# Substitutions in a helical minibinder against a Listeria DUF5082 protein

The starting design was a 69-residue minibinder whose two helices lay against a largely helical surface of the target, a DUF5082 domain-containing protein from Listeria.

Target sequence: MDEQMKKQQKSIYESKKRRLNAKSSTCGSCIADLKKAHTNLEAKIRDWETHKSKVYTGITGEIFVQNVFEGVVARELSKEFPESVKVMDDNITKAKEICNEVNQQIQSLQSLQSIINVDINSINNKIANL

Starting design: SEFDKAEEALEKALDKLKDSYEKLRKAAKNKESNKKIEKEEKDVLKKIKDVNKAFSEVIKAASEFLSKF

In silico complex, binder last:
């Protein structure tokens, strides 16, 4: 391969490396955004579980017990309350599933960055053998 | 962002639930009229449903954010 052809091939390899480095940077930005979202959502799930526990304990321990023998006041609440709590539990479960999906996406993007780094190293070796 | 707006709405709904629960708890503790206590009970149920609706909107907003990646 003459010197002019080696120059042209090196330029092609350098251009490919620039595109791979840009893709890796984009992956890094996405990973950072997903990690922040995961942290925020986990914190909100803990807050929601705390509020659920407080409301449930307060209603069952203070409201239902106090009204059992008077037979009147908690009737509508006791009828609808279990279903409303089930909806809260279902929402918490869905939020936890989203947290798992975010983690899986982070791992997928990290694996892609590893593949990109291998490709960059392969290109560096090809340049060195020109 | 839409996720931040949904989270803020949920926090407001949780505050309103807390307030309505405290009103019911006080009315029951003070042995107020059955009519008054039933009104506060219905308000607590409404606020629980409002929290569940706001929570569902947070879940939708989180799912939409994830779909961009």
């Amino acid at each position: 391969m003459d010197e002019q052809m080696k120059k042209q091939q090196k330029s092609i390899y350098e251009s490919k490396k620039r595109r791979l480095n840009a893709k890796s940077s984009t992956c890094g930005s996405c990973i950072a955004d997903l990690k922040k979202a995961h942290t925020n959502l986990e914190a909100k799930i803990r807050d929601w579980e705390t509020h659920k526990s407080k409301v449930y304990t307060g209603i069952t321990g203070e409201i239902f017990v106090q009204n059992v023998f008077e037979g009147v006041v908690a009737r509508e609440l006791s009828k609808e309350f279990p279903e409303s709590v089930k909806v809260m539990d279902d929402n918490i479960t869905k939020a936890k599933e989203i947290c798992n999906e975010v983690n899986q996406q982070i791992q997928s993007l990290q694996s892609l960055q590893s593949i990109i780094n291998v490709d960059i190293n392969s290109i560096n070796n090809k340049i060195a053998n020109l | 962002s839409e996720f931040d707006k949904a989270e803020e709405a949920l926090e407001k709904a949780l505050d309103k639930l807390k307030d309505s629960y405290e009103k019911l708890r006080k009315a029951a503790k003070n042995k107020e009229s059955n009519k008054k206590i039933e009104k506060e009970e219905k308000d607590v149920l409404k606020k629980i449903k409002d929290v569940n609706k706001a929570f569902s909107e947070v879940i939708k907003a989180a799912s939409e954010f994830l779909s961009k990646f």

Binder helix 1 ran along the target from K44 to I63, with binder L10 against target W48 and binder E11 in a salt bridge with target K44. Helix 2 followed the target from around A74 to V102, and the binder's C-terminal F65 and F69 rested near target L34. All structures and binding effects described here were computed, and none of the binders was made or assayed.

Each mutant was built from the best design so far and compared with it.

## Mutant 1: L17R

Predicted affinity fell sharply with L17R. Binder L17, in helix 1, had rested against target V55, whereas the arginine mutant could not be placed on the target with confidence. A charged group is costly to bury against a valine, which probably accounted for the loss. The starting design was retained.

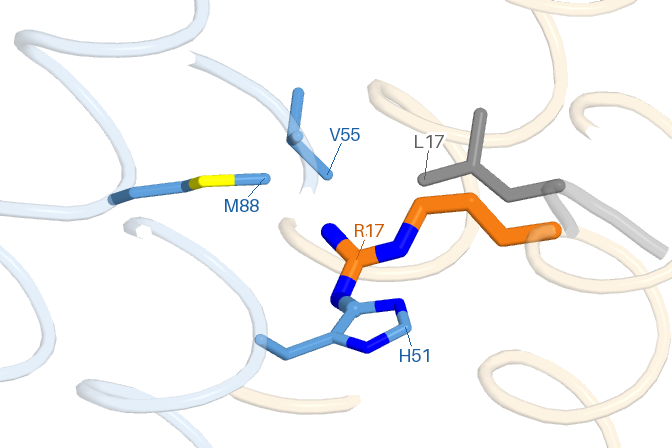
Binder L17R with target H51, V55 and M88, showing the old side chain in gray, the new one in orange and target residues in blue. Dashes in these pictures mark polar contacts in a single prediction; the text goes by what most predictions agree on, which may be fewer bonds.

## Mutant 2: F55Y

F55Y was disfavored by the calculation and was dropped. Binder F55, in helix 2, had contacted target W48, N91 and I92. The mutant gave no reliable binding geometry, so its contacts could not be assessed. Tyrosine differs only by a hydroxyl, which suggested that the site had little room for a longer, more polar side chain.

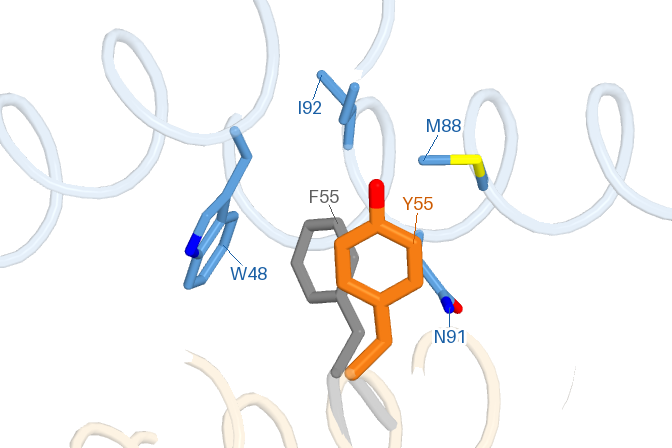
Binder F55Y, superimposed on the earlier design's pose, with target W48, M88, N91 and I92.

## Mutant 3: R25L

The R25L mutant ranked about level with the starting design. In helix 1, binder R25 had only grazed target E62 and I63, and leucine settled more closely against both. The added nonpolar contact may have been too peripheral to matter, or may have been offset by removing a positive charge near the glutamate. The substitution was not kept.

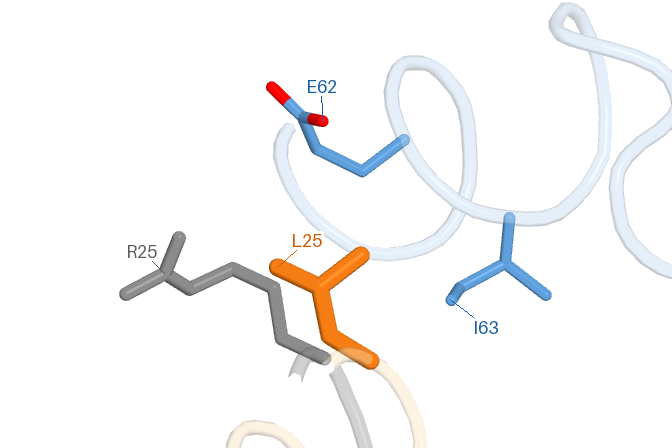
Binder R25L beside target E62 and I63.

## Mutant 4: I59L

I59L left predicted affinity essentially unchanged. Binder I59, in helix 2, had touched target N91 and K94, and leucine additionally reached target A95 and I98. Meanwhile, the backbone hydrogen bond from binder F69 to target Q105 disappeared. Gain and loss may have cancelled, and isoleucine stayed.

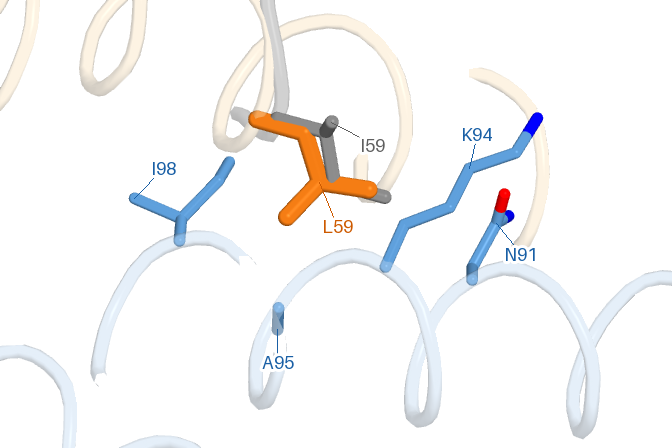
Binder I59L with target N91, K94, A95 and I98.

## Mutant 5: L17F

The calculation was indifferent to L17F. Phenylalanine lay against target V55 as leucine had, while binder R25 gained contact with target E62 and binder L66 with target Q105. In this background, the position appeared to accept a larger hydrophobic residue without profiting from it. The starting design remained the best so far.

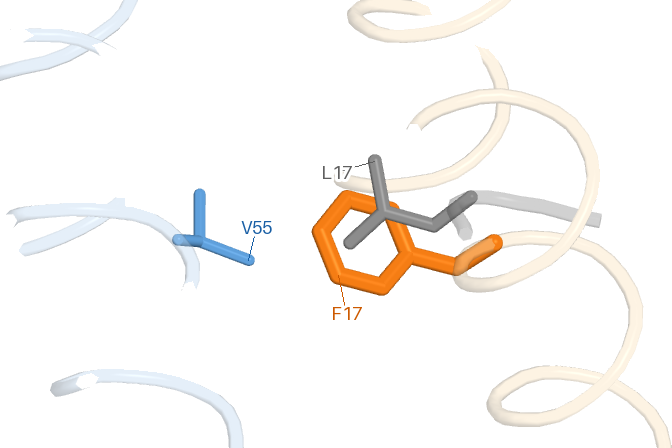
Binder L17F next to target V55.

## Mutant 6: E41F

Predicted affinity rose with E41F. Binder E41, in helix 2, had lain against target A74 and L77, neither of which could compensate its charge. The phenylalanine reached into a hydrophobic cluster formed by target I59, F64, F69, L77 and F81. Nearby, binder K42 gained contact with target L77 and binder L45 with target F81, and farther away binder E7 formed a salt bridge with target K44.

Covering this aromatic and aliphatic patch with a ring in place of a carboxylate was the likely source of the gain. E41F was carried forward.

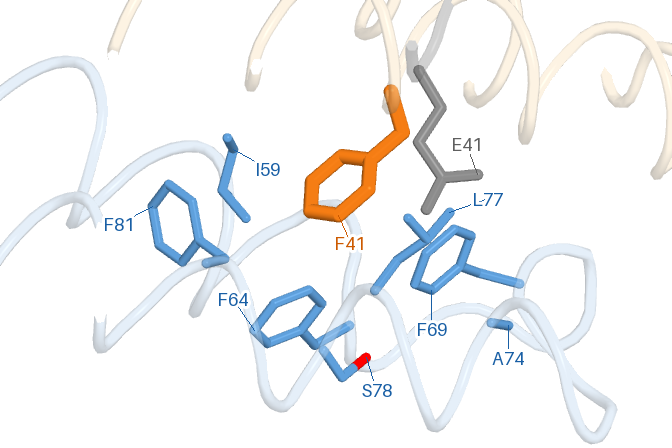
Binder E41F among target I59, F64, F69, A74, L77, S78 and F81.

## Mutant 7: K18D

The K18D mutant scored above the E41F design. Binder K18, in helix 1, had made no persistent contact with the target, whereas aspartate formed a hydrogen bond to target H51. Binder F55 also came into contact with target M88. With target H51 and K54 on this face, a short acidic side chain plausibly suited the surface better than a lysine. K18D/E41F became the best design so far.

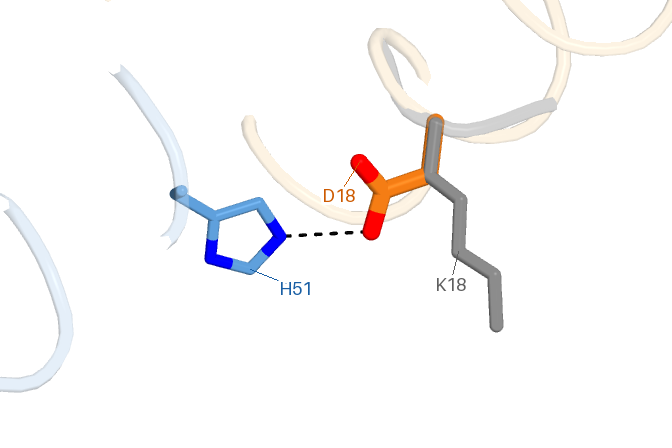
Binder K18D beside target H51.

## Mutant 8: A28I

A28I ranked worse than K18D/E41F and was discarded. Binder A28, late in helix 1, had just brushed target I63 and Q66. Isoleucine made fuller contact with both, but at the opposite end of the interface binder F69 lost contact with target D33. The bulky, branched side chain may have shifted how the binder sat, although the local contacts did not explain the decline.

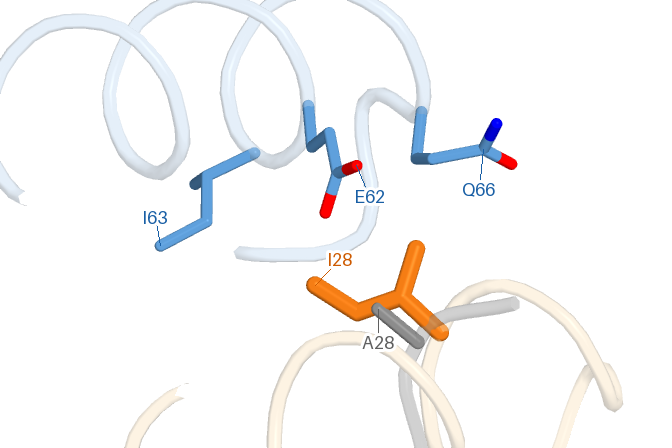
Binder A28I with target E62, I63 and Q66.

## Mutant 9: L17F

Introduced into K18D/E41F, L17F lowered predicted affinity. Contact with target V55 persisted, and the differences appeared along helix 2. Binder K49 lost its salt bridge to target E80, binder N52 lost its hydrogen bond to the backbone of target M88, and binder I59 shifted from target A95 to N91.

The same substitution had been neutral in the starting design, so the larger ring may have become harder to accommodate once the surrounding interface had changed. Leucine was retained.

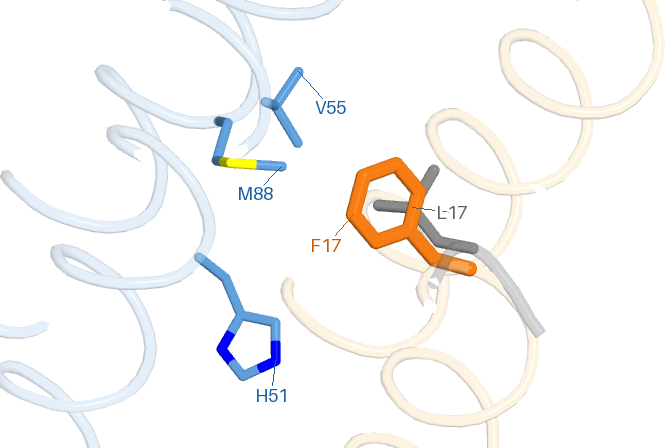
Binder L17F with target H51, V55 and M88.

## Mutant 10: E38W

E38W made no appreciable difference to the ranking. Binder E38, early in helix 2, had touched target V73, and tryptophan extended this contact to V68 in a target loop. The ring may have remained too exposed at this edge of the site to contribute much. It was not adopted.

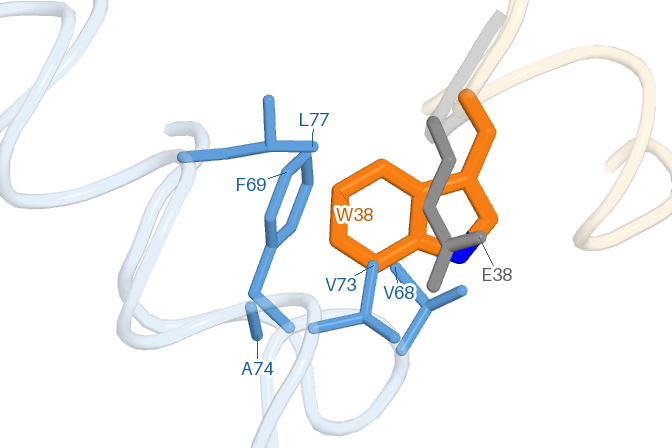
Binder E38W near target V68, F69, V73, A74 and L77.

## Mutant 11: F55Y

In the K18D/E41F background, F55Y scored far below the best design so far. Tyrosine kept the contacts with target W48, N91 and I92 but exchanged target M88 for A95. Binder N52 lost its hydrogen bond to the target M88 backbone, binder I59 moved from target A95 to N91, and binder F69 left target D33.

A salt bridge from binder E11 to target K44 and a backbone hydrogen bond from binder N52 to target N91 formed but did not compensate. Tyrosine had now been disfavored in both backgrounds, consistent with crowding or with the cost of burying its hydroxyl. It was again rejected.

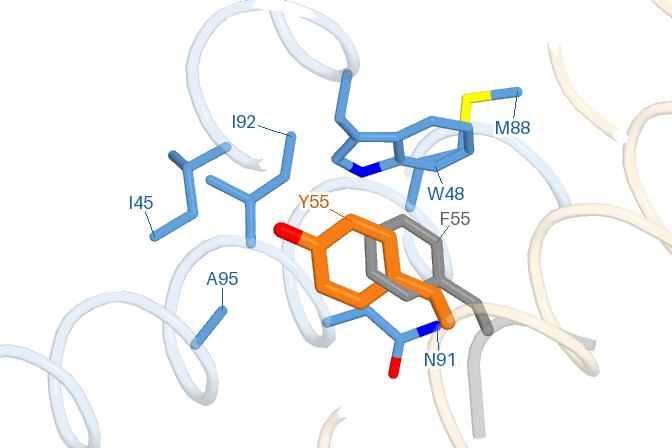
Binder F55Y among target I45, W48, M88, N91, I92 and A95.

## Mutant 12: L45M

Predicted affinity held steady with L45M. Binder L45, in helix 2, had contacted target L77, E80 and F81. Methionine kept E80 and F81, while the salt bridge between binder K49 and target E80 was lost. The remaining nonpolar contact seemed sufficient, but it offered no advantage and leucine stayed.

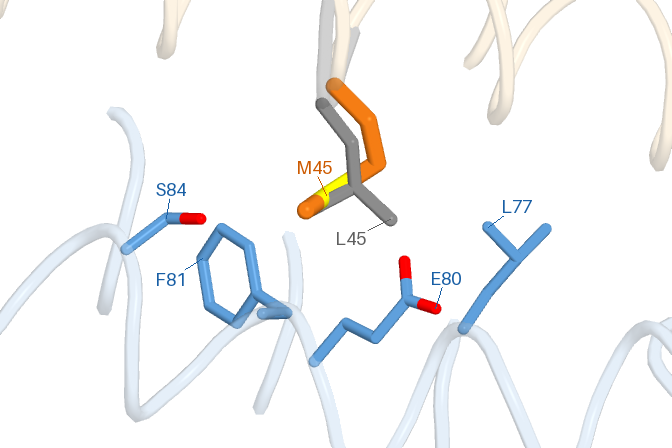
Binder L45M with target L77, E80, F81 and S84.

## Mutant 13: E38K

The charge reversal E38K was neither favored nor disfavored. Lysine preserved the contact with target V73 and added a salt bridge to target E76. Exposed ion pairs often yield little because water competes for both partners. Together with E38W, this suggested a permissive position, and K18D/E41F remained the best design so far.

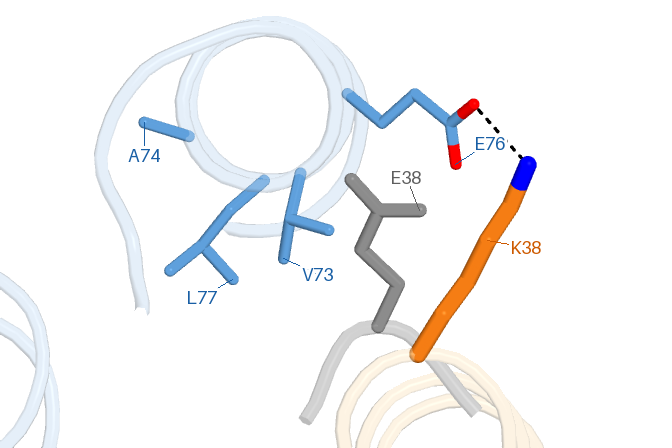
Binder E38K near target V73, A74, E76 and L77.

## Mutant 14: N52S

The calculation disfavored N52S. Binder N52, in helix 2, had hydrogen-bonded to the backbone of target S84 and M88 while lying against target V87 and M88. Serine made only a backbone hydrogen bond to target N91. Also lost were the salt bridge from binder E7 to target K44 and the contacts of binder F55 and A62 with target M88 and I98, respectively.

Binder Y21, K31 and F55 gained contacts with target V55, V68 and A95, respectively, without making up the difference. Serine was probably too short to reach the backbone groups that the amide had engaged, and asparagine was kept.

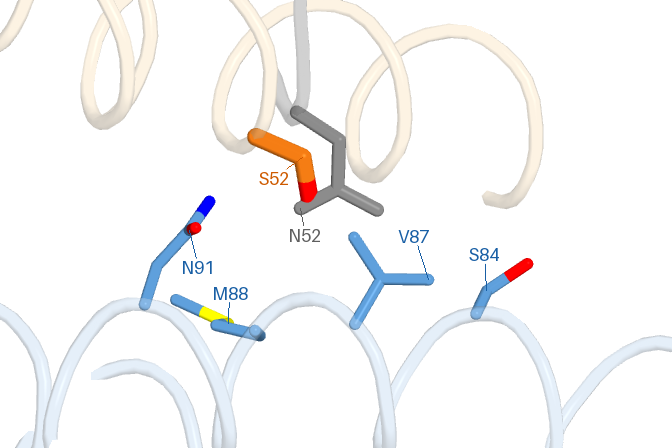
Binder N52S with target S84, V87, M88 and N91.

## Mutant 15: F55G

Predicted affinity rose greatly with F55G. Binder F55 had pressed against target W48, M88, N91 and I92, whereas glycine only skimmed W48 and N91. New contacts appeared at the start of helix 1: binder F3 met target L41, binder E7 hydrogen-bonded to the backbone of that leucine, and binder E11 replaced E7 in the salt bridge with target K44. Binder D18 lost its hydrogen bond to target H51, and binder V58 lost contact with target W48.

Glycine usually destabilizes a helix and provides little surface for packing. Here, the phenyl ring may have acted as a wedge, so that removing it let the helices settle better against the target. This interpretation also fitted both tyrosine results. F55G was carried forward.

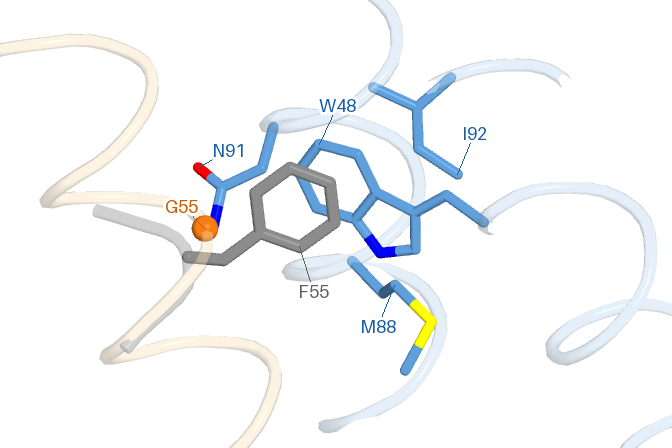
Binder F55G with target W48, M88, N91 and I92.

## Mutant 16: K42R

K42R ranked on a par with K18D/E41F/F55G. Binder K42, in helix 2, had leaned on target L77, while arginine made only glancing contact with target V73 and L77. The charge was conserved, and the lysine's packing apparently contributed little. The substitution was not kept.

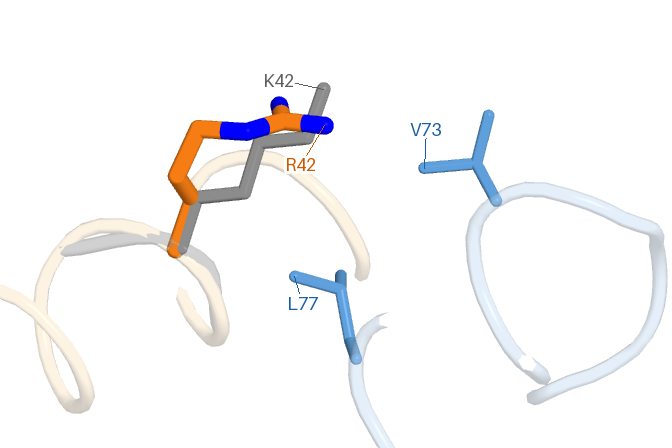
Binder K42R beside target V73 and L77.

## Mutant 17: L45V

The L45V mutant scored about the same as the best design so far. Valine maintained contact with target E80 and F81 but no longer reached L77, and binder L24 and F41 both lost contact with target I63. As with methionine, a hydrophobic side chain against target E80 and F81 appeared to be enough. Leucine was retained.

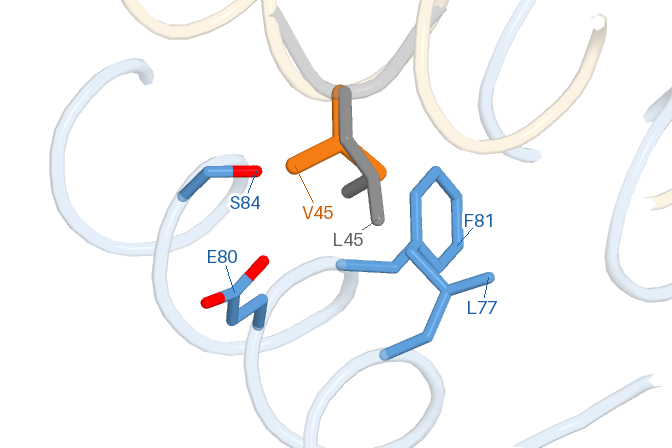
Binder L45V with target L77, E80, F81 and S84.

## The resulting design

The best design overall was K18D/E41F/F55G. It ranked far better than the starting design, and its interface was predicted with confidence. In this model binder D18 lay against target H51, and binder D18 and E22 both formed salt bridges with target K54.

Final sequence: SEFDKAEEALEKALDKLDDSYEKLRKAAKNKESNKKIEKEFKDVLKKIKDVNKAGSEVIKAASEFLSKF

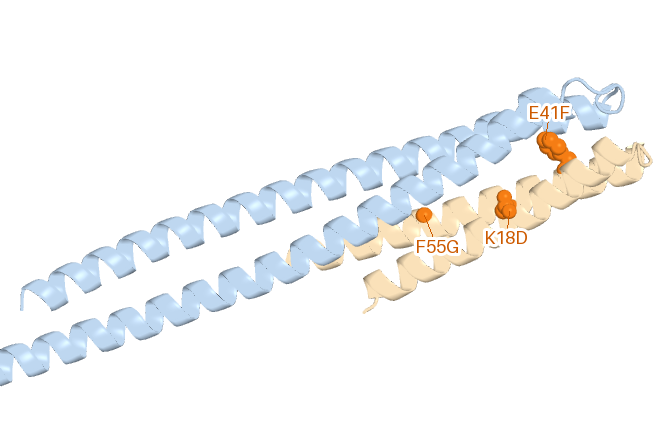
The whole final complex, with the target in pale blue, the binder in pale orange and the side chains that differ from the start as orange spheres.

## What the target wants from a binder

The predictions favored an aromatic side chain at binder position 41, set into the hydrophobic cluster around target F64, F69 and F81. They also favored aspartate over lysine at binder position 18, facing target H51 and K54. Leucine suited binder position 17 against target V55, and asparagine at binder position 52 supplied hydrogen bonds to the target backbone. At binder position 55, opposite target W48 and N91, glycine was strongly preferred to an aromatic ring, although other small residues were not examined.

The calculation disfavored arginine at binder position 17, and phenylalanine there once K18D/E41F was present. It also disfavored isoleucine at 28, serine at 52 and especially tyrosine at 55. Binder positions 25, 38, 42, 45 and 59 tolerated the substitutions tried without benefit. Added contacts alone were thus a poor guide to predicted affinity, which appeared to depend on matching the target's local chemistry and leaving room near target W48.